# Reading a minibinder interface, side chain by side chain

Our starting design is a 65-residue helical minibinder that lies against a mostly helical patch of an amidase domain-containing protein from Bacillota.

Target: MNILQDNLLLQMKKLNKAMLKAKDMENKSVVYFRKEVLEEAVVTLTEDPMASLVLFGVKNTVQIGPALVQRLKGIKGFLFHTVDKMSERGRAIDVDLINPLTGRVMTGSSSGSCVNILRGINDIAIGTDGGGSVLAPAMSTGLFSIMGKGLGLKGSHPRISTDNINFIPGIGVISHDYDLCKKAIGALSNMKEIGCSDIQNRKARVAVPKEGSVRLPNGKDMRRQLDKVVNEISGFVEIVEKDFKHIEDRHLAISTCEELFNEDIDMIITLEGPIDVYGTGDSVLGLFGQTGRDIQNNSGKYLLKVANMIDGTAITIPSDELGMGILIVGKKGVESGKLAIALGDRIRTLFPKPDLFERYFIEGYKEKDLGFWGWKGEDL

Starting binder: MIALLRFFAALLRANLNGELSDEVVLEALREYGIERIREFPGDDDSDDEEFARKVLEYYREEFIR

In silico complex, binder last:
């Protein structure tokens, strides 16, 4: 059995394709790619021929310090590949990138990180989230994310939102693989047992919206989109239906989350999106009268905009609809973060990825198809 | 197996240095290209610079011509 040779070939083919694509995307979704990753991969595979290489990107922001990058590099097989483009000035949309999944504007500000994962350049990225800048772009691209503000993962500098909310950005990770998200969060937070599902004797109380309280941009009722999730977890948690009216407004969403957590609620679960399909959630657009405000308000973003601002841990799980996902919001504290991540483990199995998503996006470059150019050398 | 890793590393270094086109790298990654690389007569005693030269000459003789 040639299992070692098969793995070496698999890993080097994937690395070569990822680095070629990173080169092609330089000055687009890639600010810089590290050629050193090639030698680091050779060393890793020489020492362990069964290793799986994990390429990671780092969002182009000073909020992510070198120590966080070193923690990721300390994970066996993790290689620092790229610095990923951020939306200009941290905008909620990236005017220079198209979402490869939807063909629409790329949601930011962790825009390049998500594009680089969908293009097979990286397996995981570390980013920052003030008002949804990890959670929203991950959801819009069918990727998993964990934003660990509630675990103490925060950026270097305080910020103020365009609607006058003071915050420090949360640190989060984005990947096509939830297990990679958990492994990365564990390393970043110096915790070894991330995702333990130790349920206390009393059931956790999970708030979901009442039917009729939130209408999504596609016209569907948010509560009705949670039927699979509620059915899956209702044996393990107590579901509490609450009025979520007006959570598209950030200030009211913050108040709603704070009131719920003060009323013995342990987790909040929503379904959000489609992200930036029927509208675009950028505050600059909202400055252009009613038309701009309508476009902004139809972005499909609700509680993902506030999870960092309430100091929570939050997770996005792609759903089975374009640009939509499950959002799990925990409160501040390590135990709340662990429970949120464990619920994510349970919920992710409800929404298997389509085979074509894997082939066209996550697997990166296909083998060369010459098409008509396959006739080169003929008299034309 | 270590020769195969060194071959792909040399190939990609040459591409990143502008010495080989992306098309050559992609051709080498195809199934039939991989079988040709397994026949590469490079040795493990060469330093990396000499090995890379052998990879470049191999492409001129075996994959493209």
């Amino acid at each position: 059995m040639n299992i070692l040779q098969d793995n070496l070939l698999l890993q080097m083919k994937k690395l070569n394709k990822a680095m070629l694509k990173a080169k092609d995307m330089e000055n687009k979704s890639v600010v810089y790619f590290r050629k050193e990753v090639l030698e680091e991969a050779v060393v890793t595979l020489t020492e362990d021929p069964m290793a799986s290489l994990v390429l990671f990107g780092v969002k182009n922001t000073v909020q992510i310090g070198p120590a966080l990058v070193q923690r990721l590099k300390g994970i066996k097989g993790f290689l620092f590949h790229t610095v990923d483009k951020m939306s200009e000035r941290g905008r909620a949309i990236d005017v220079d990138l198209i979402n490869p999944l939807t063909g629409r504007v790329m949601t930011g500000s962790s825009s390049g990180s998500c594009v680089n994962i969908l293009r097979g350049i990286n397996d995981i990225a570390i980013g920052t989230d003030g008002g949804g800048s990890v959670l929203a772009p991950a959801m819009s691209t069918g990727l998993f994310s964990i934003m660990g503000k509630g675990l103490g993962l925060k950026g270097s500098h305080p910020r103020i939102s365009t609607d006058n909310i003071n915050f420090i950005p949360g640190i989060g990770v984005i990947s096509h693989d939830y297990d990679l998200c958990k492994k990365a969060i564990g390393a970043l937070s110096n915790m070894k047992e991330i995702g333990c599902s130790d349920i206390q004797n009393r059931k956790a109380r999970v708030a979901v919206p009442k039917e009729g309280s939130v209408r999504l941009p596609n016209g569907k009722d948010m509560r009705r989109q949670l039927d699979k999730v509620v059915n899956e977890i209702s044996g393990f948690v107590e579901i509490v239906e609450k009025d979520f009216k007006h959570i598209e407004d950030r200030h009211l969403a913050i108040s709603t989350c704070e009131e719920l957590f003060n009323e013995d609620i342990d987790m909040i679960i929503t379904l959000e999106g489609p992200i930036d399909v029927y509208g675009t959630g950028d505050s600059v657009l909202g400055l252009f009268g009613q038309t701009g405000r309508d476009i902004q308000n139809n972005s499909g973003k609700y509680l993902l905009k506030v999870a960092n601002m309430i100091d929570g841990t939050a997770i996005t799980i792609p759903s089975d609809e374009l640009g939509m996902g499950i959002l799990i919001v925990g409160k501040k504290g390590v135990e709340s973060g662990k429970l949120a991540i464990a619920l994510g483990d349970r919920i992710r199995t409800l929404f298997p990825k389509p085979d074509l998503f894997e082939r066209y996006f996550i697997e990166g470059y296909k083998e060369k198809d010459l098409g008509f150019w396959g006739w080169k050398g003929e008299d034309l | 197996m270590i020769a195969l890793l060194r071959f792909f590393a040399a190939l990609l270094r040459a591409n990143l240095n502008g010495e080989l086109s992306d098309e050559v790298v992609l051709e080498a990654l195809r199934e039939y290209g991989i079988e040709r690389i397994r026949e590469f007569p490079g040795d493990d005693d060469s330093d990396d610079e000499e090995f890379a030269r052998k990879v470049l000459e191999y492409y001129r003789e075996e994959f493209i011509r």

All structures and binding outcomes here are computed, and none is measured.

The binder's first helix lays Leu5, Phe8, Ala9, Leu12 and Leu16 against a hydrophobic surface that includes the target's Leu8, Leu9, Met12, Leu20 and Leu38. Its second helix adds contacts around target Lys13, Asn16 and Leu20. Each step makes substitutions in the baseline, the best binder so far.

## Step 1

Problem: Binder Phe8 rests on target Leu9 and Met12. Does F8Y favour binding or disfavour it?

Solution: Disfavours it, by prediction. The variant finds no reliable pose. The added hydroxyl may be awkward in this particular arrangement, but we have no contacts to confirm that.

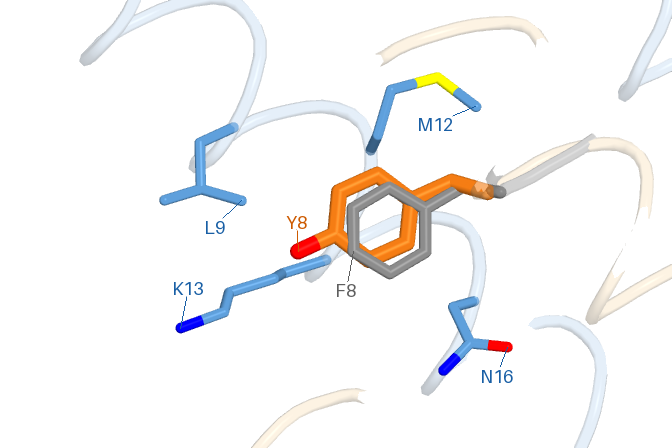
F8Y near target Leu9, Met12, Lys13 and Asn16, with the old side chain gray, the new one orange and target residues blue. The close-ups each come from a single predicted structure, whose polar contacts are dashed; the text counts only contacts that most of the models share.

## Step 2

Problem: Besides the Phe8 contacts, binder Asn15 hydrogen-bonds to target Lys23. Would F8W with N15Q make the binder better?

Solution: Probably not; it looks worse in the model, and its placement is uncertain. A bulkier ring or a longer amide could disturb the fit, and we cannot separate the two.

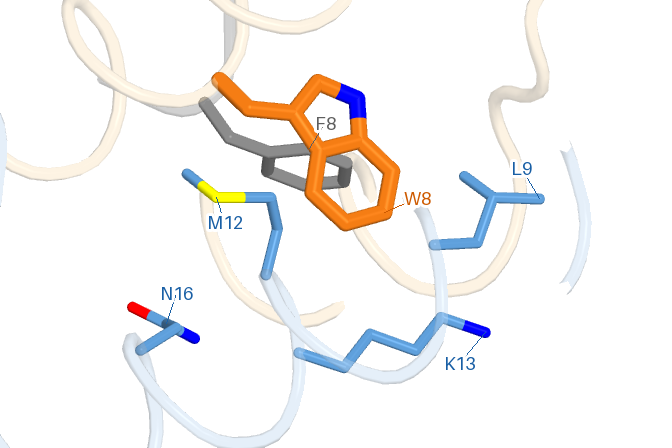
F8W beside target Leu9, Met12, Lys13 and Asn16.

## Step 3

Problem: Ile34, in a binder loop, touches target Leu9. Is binding impaired by I34R?

Solution: Yes, it is predicted to be impaired, and no convincing pose emerges. Arginine plausibly makes a poor replacement where the starting pose sets a hydrophobic side chain against leucine.

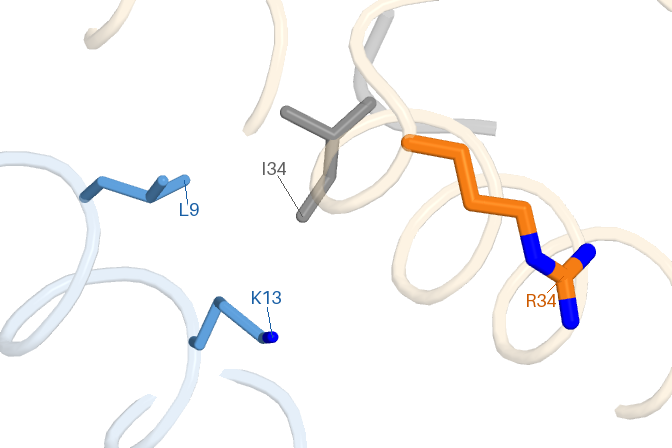
I34R, overlaid on the earlier design's pose, near target Leu9 and Lys13.

## Step 4

Problem: Binder Phe8 meets target Leu9 and Met12, Asn15 bonds to target Lys23, and Glu31 has no lasting partner. Do F8Y, N15R and E31F together favour binding or disfavour it?

Solution: The prediction is that they disfavour it. The complex is too uncertain to read. Arginine might repel target Lys23, but F8Y already loses on its own in this baseline.

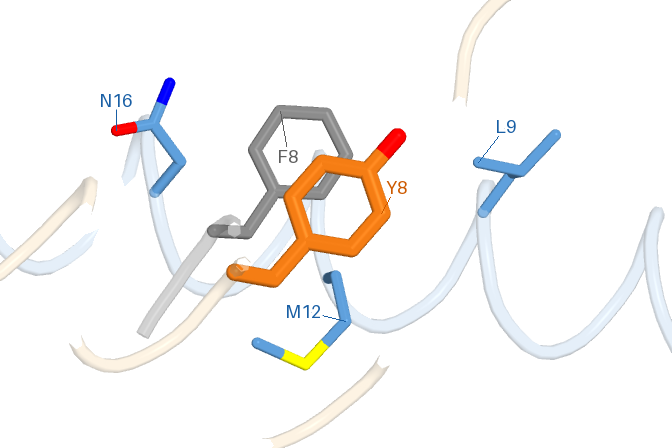
F8Y with target Leu9, Met12 and Asn16.

## Step 5

Problem: Binder Ala9 sits against target Leu38, while Arg30 only grazes target Lys368, Asp369 and Leu370. Would A9L with R30W improve the binder?

Solution: Probably not; the computed result is worse, with no dependable pose. Leucine may crowd a space that suits alanine, though the tryptophan could equally be responsible.

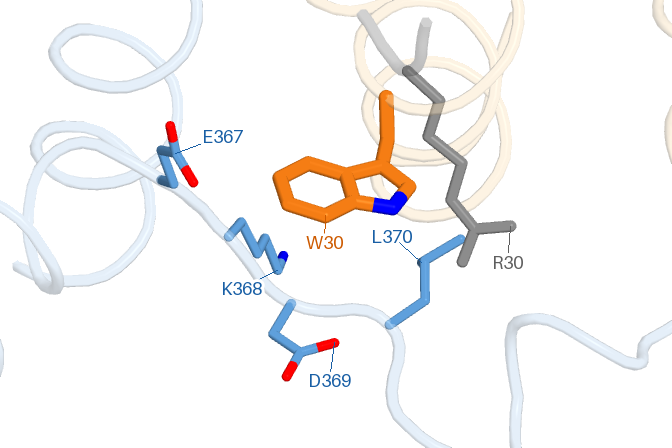
R30W near target Glu367, Lys368, Asp369 and Leu370.

## Step 6

Problem: Binder Glu23 lies against target Lys368, Leu26 against target Leu20, and Ile34 against target Leu9. Is binding impaired by E23D, L26V and I34G?

Solution: Yes, the model says so, and it cannot place the variant securely. Each side chain gets smaller, so lost packing is a reasonable guess.

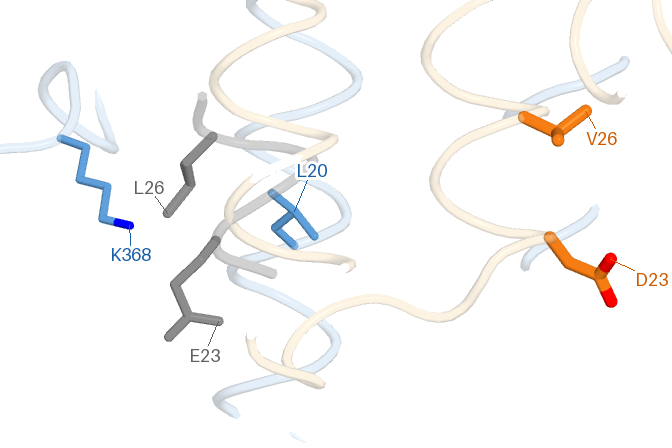
L26V and E23D, overlaid on the earlier design's pose, with target Leu20 and Lys368.

## Step 7

Problem: Binder Leu5 contacts target Leu8, Met12 and Leu45, and binder Leu29 contacts target Lys13 and Asn16. Does L5V with L29M favour binding or disfavour it?

Solution: Favours it, as computed, and both substitutions enter the baseline. Val5 keeps target Leu8 and Met12 and exchanges Leu45 for Val42. Met29 keeps its predecessor's partners, reaches target Lys17 and gains a backbone hydrogen bond with Lys13. The compact valine or the flexible methionine may fit more snugly; neither is tested alone.

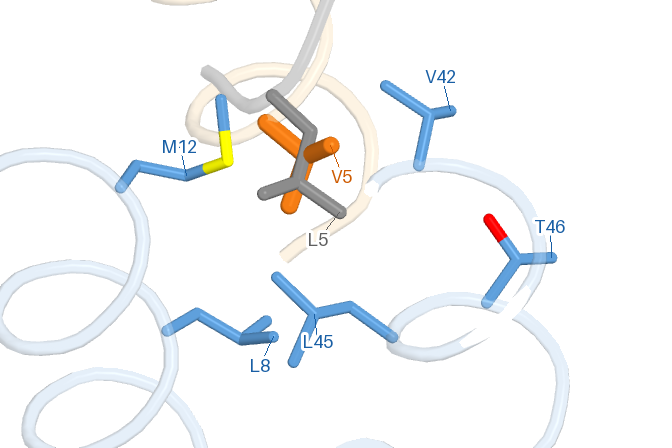
L5V among target Leu8, Met12, Val42, Leu45 and Thr46.

## Step 8

Problem: Binder Phe8 now touches target Leu9 and Met12, with a backbone hydrogen bond to Asn16. Binder Leu16 leans on target Phe33 and Lys35, with a backbone hydrogen bond to the latter. Would F8Y with L16E make the binder better?

Solution: Probably not; it is predicted to be far worse, and no trustworthy pose remains. Pressing a charge against target Phe33 could be costly, but the accompanying tyrosine prevents a firm attribution.

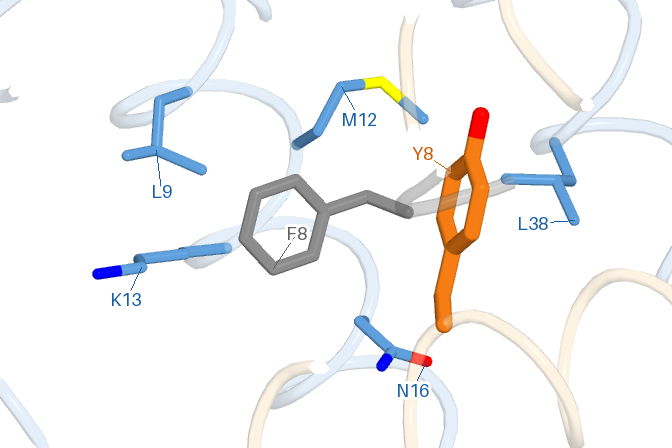
F8Y with target Leu9, Met12, Lys13, Asn16 and Leu38.

## Step 9

Problem: Neither Ser21 nor Arg30 of the binder holds a steady contact with the target. Is binding impaired by S21T and R30E?

Solution: Not at all; predicted binding is enhanced, and we keep both. Neither new residue finds a steady partner, yet the pose shifts. Binder Met1, Arg6 and Ala9 gain contacts with target Gln5, Val42 and Leu38, respectively. Binder Leu4 leaves target Leu9, Leu16 leaves Lys35, and Asn15 loses its bond to Lys23. The effect seems indirect, perhaps through the binder's charge or loop shape.

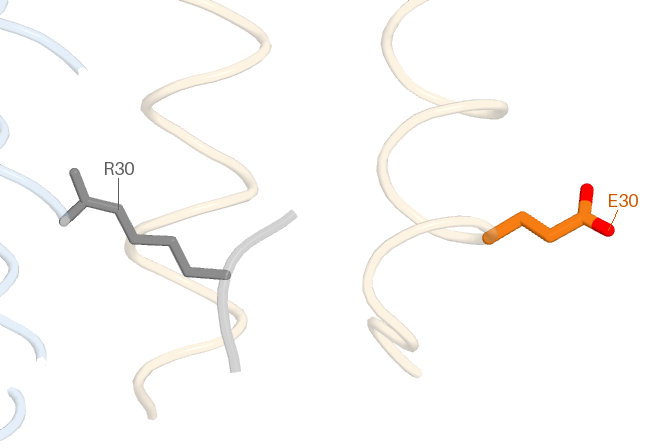
R30E, with the old binder overlaid on the new pose and no target residue close enough to draw.

## Step 10

Problem: In this pose, binder Phe8 touches target Leu9, and Ile34 has no stable contact. Does F8M with I34R favour binding or disfavour it?

Solution: Disfavours it, in the model. Met8 reaches both target Leu9 and Met12, while Arg34 stays unpartnered. The pose moves again: binder Leu4 meets target Leu8, and binder Asn15 and Asp22 hydrogen-bond to target Asn16. However, binder Val5, Leu12 and Leu16 lose target Met12, Leu20 and Lys23, respectively. That lost packing may outweigh the gains.

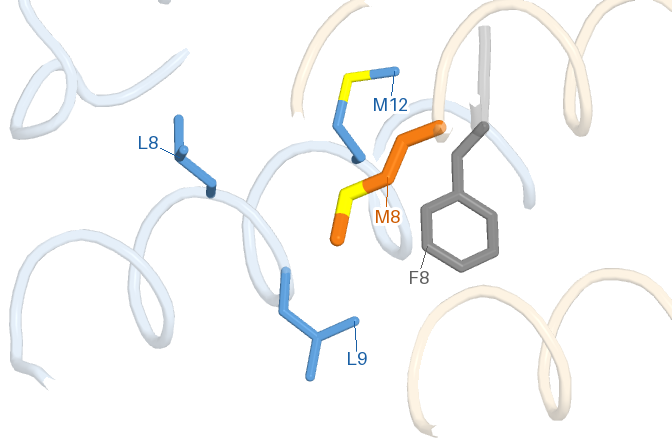
F8M against target Leu8, Leu9 and Met12.

## Step 11

Problem: Ile64, in the binder's third helix, rests on target Leu20. Would I64V make the binder better?

Solution: Probably, yes; it is predicted to improve, and it joins the baseline. Val64 still covers Leu20. Binder Arg65 now hydrogen-bonds to the backbone of target Glu367 and lies against Lys368, while binder Met1 loses target Gln5. The smaller side chain may let the end of the helix settle more comfortably.

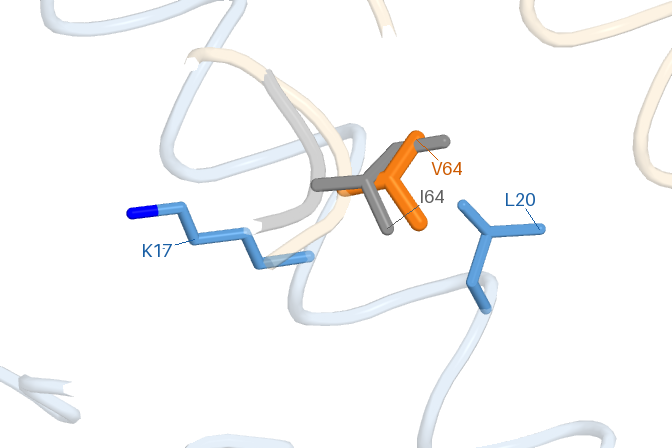
I64V beside target Lys17 and Leu20.

## Step 12

Problem: Binder Phe8 contacts target Leu9 and Met12, Tyr32 has no regular partner, and Glu57 forms a salt bridge with target Lys376. Is binding impaired by F8Y, Y32F and E57D?

Solution: Not at all; the model finds it enhanced, and all three carry forward. Tyr8 keeps both partners, while Phe32 and Asp57 make no steady contact, so the salt bridge is gone. These contacts do not explain the gain. Tyrosine, present in earlier losing variants, may be accommodated here by the changed pose or its companion substitutions.

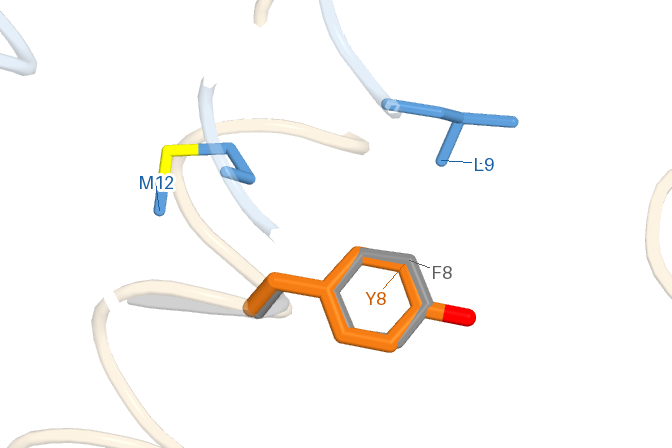
F8Y against target Leu9 and Met12.

## Step 13

Problem: Binder Leu12 nestles among target Leu15, Asn16, Met19, Leu20 and Leu38, while Asp22 and Ile34 lack steady contacts. Do L12S, D22E and I34R favour binding or disfavour it?

Solution: They strongly disfavour it, by prediction. Ser12 retains only Asn16 and Leu38, and Glu22 and Arg34 find no partners. As the pose shifts, binder Tyr58 gains target Leu9, but binder Val5, Asn15 and Asn17 lose target Met12, Leu20 and Lys35, respectively. A small, polar serine probably leaves the hydrophobic pocket unfilled, although it is not tested alone.

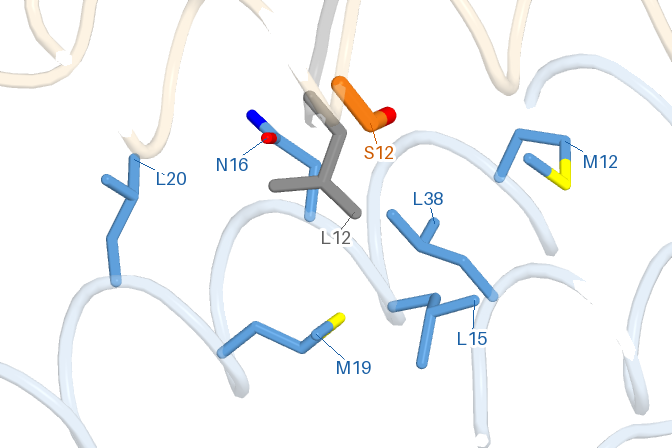
L12S among target Met12, Leu15, Asn16, Met19, Leu20 and Leu38.

## What this target wants

The best design comes from step 12 and carries L5V, F8Y, S21T, L29M, R30E, Y32F, E57D and I64V. It is predicted to be far better than the start, with a confidently modelled interface.

Final binder: MIALVRFYAALLRANLNGELTDEVVLEAMEEFGIERIREFPGDDDSDDEEFARKVLDYYREEFVR

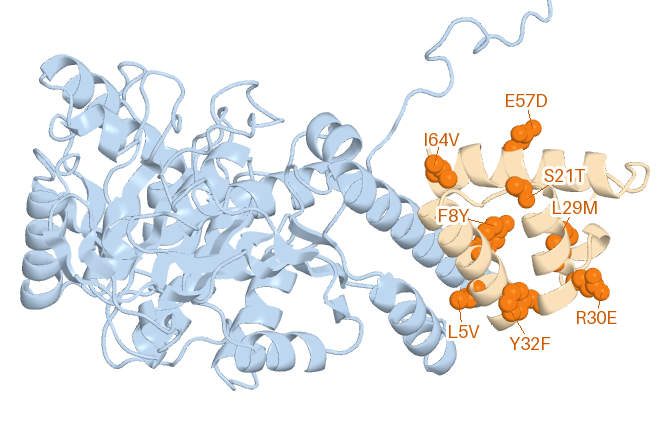
The final complex, with the target pale blue, the binder pale orange and side chains that differ from the start as orange spheres.

The predictions favour a largely hydrophobic stripe along the binder's first helix. Compact Val5 meets target Leu8, Met12 and Val42, an aromatic ring at position 8 covers Leu9 and Met12, and small Ala9 sits against Leu38. Binder Leu12 fills the pocket around target Leu15, Met19 and Leu20, while Leu16 extends the packing to Phe33.

In the final pose, the third helix replaces the second as the supporting surface. Binder Phe63 lies on target Met12, Lys13 and Asn16, and Val64 on Leu20. Polar partners complete the interface: binder Tyr59 hydrogen-bonds to target Asn16, Asn17 to Lys35, and Glu62 pairs with Lys13.

The predictions argue against arginine at binder position 34 and, less directly, against small polar or charged residues at 12 and 16. Tyrosine at 8 appears to depend on its surroundings, so a substitution is best judged afresh whenever the pose changes.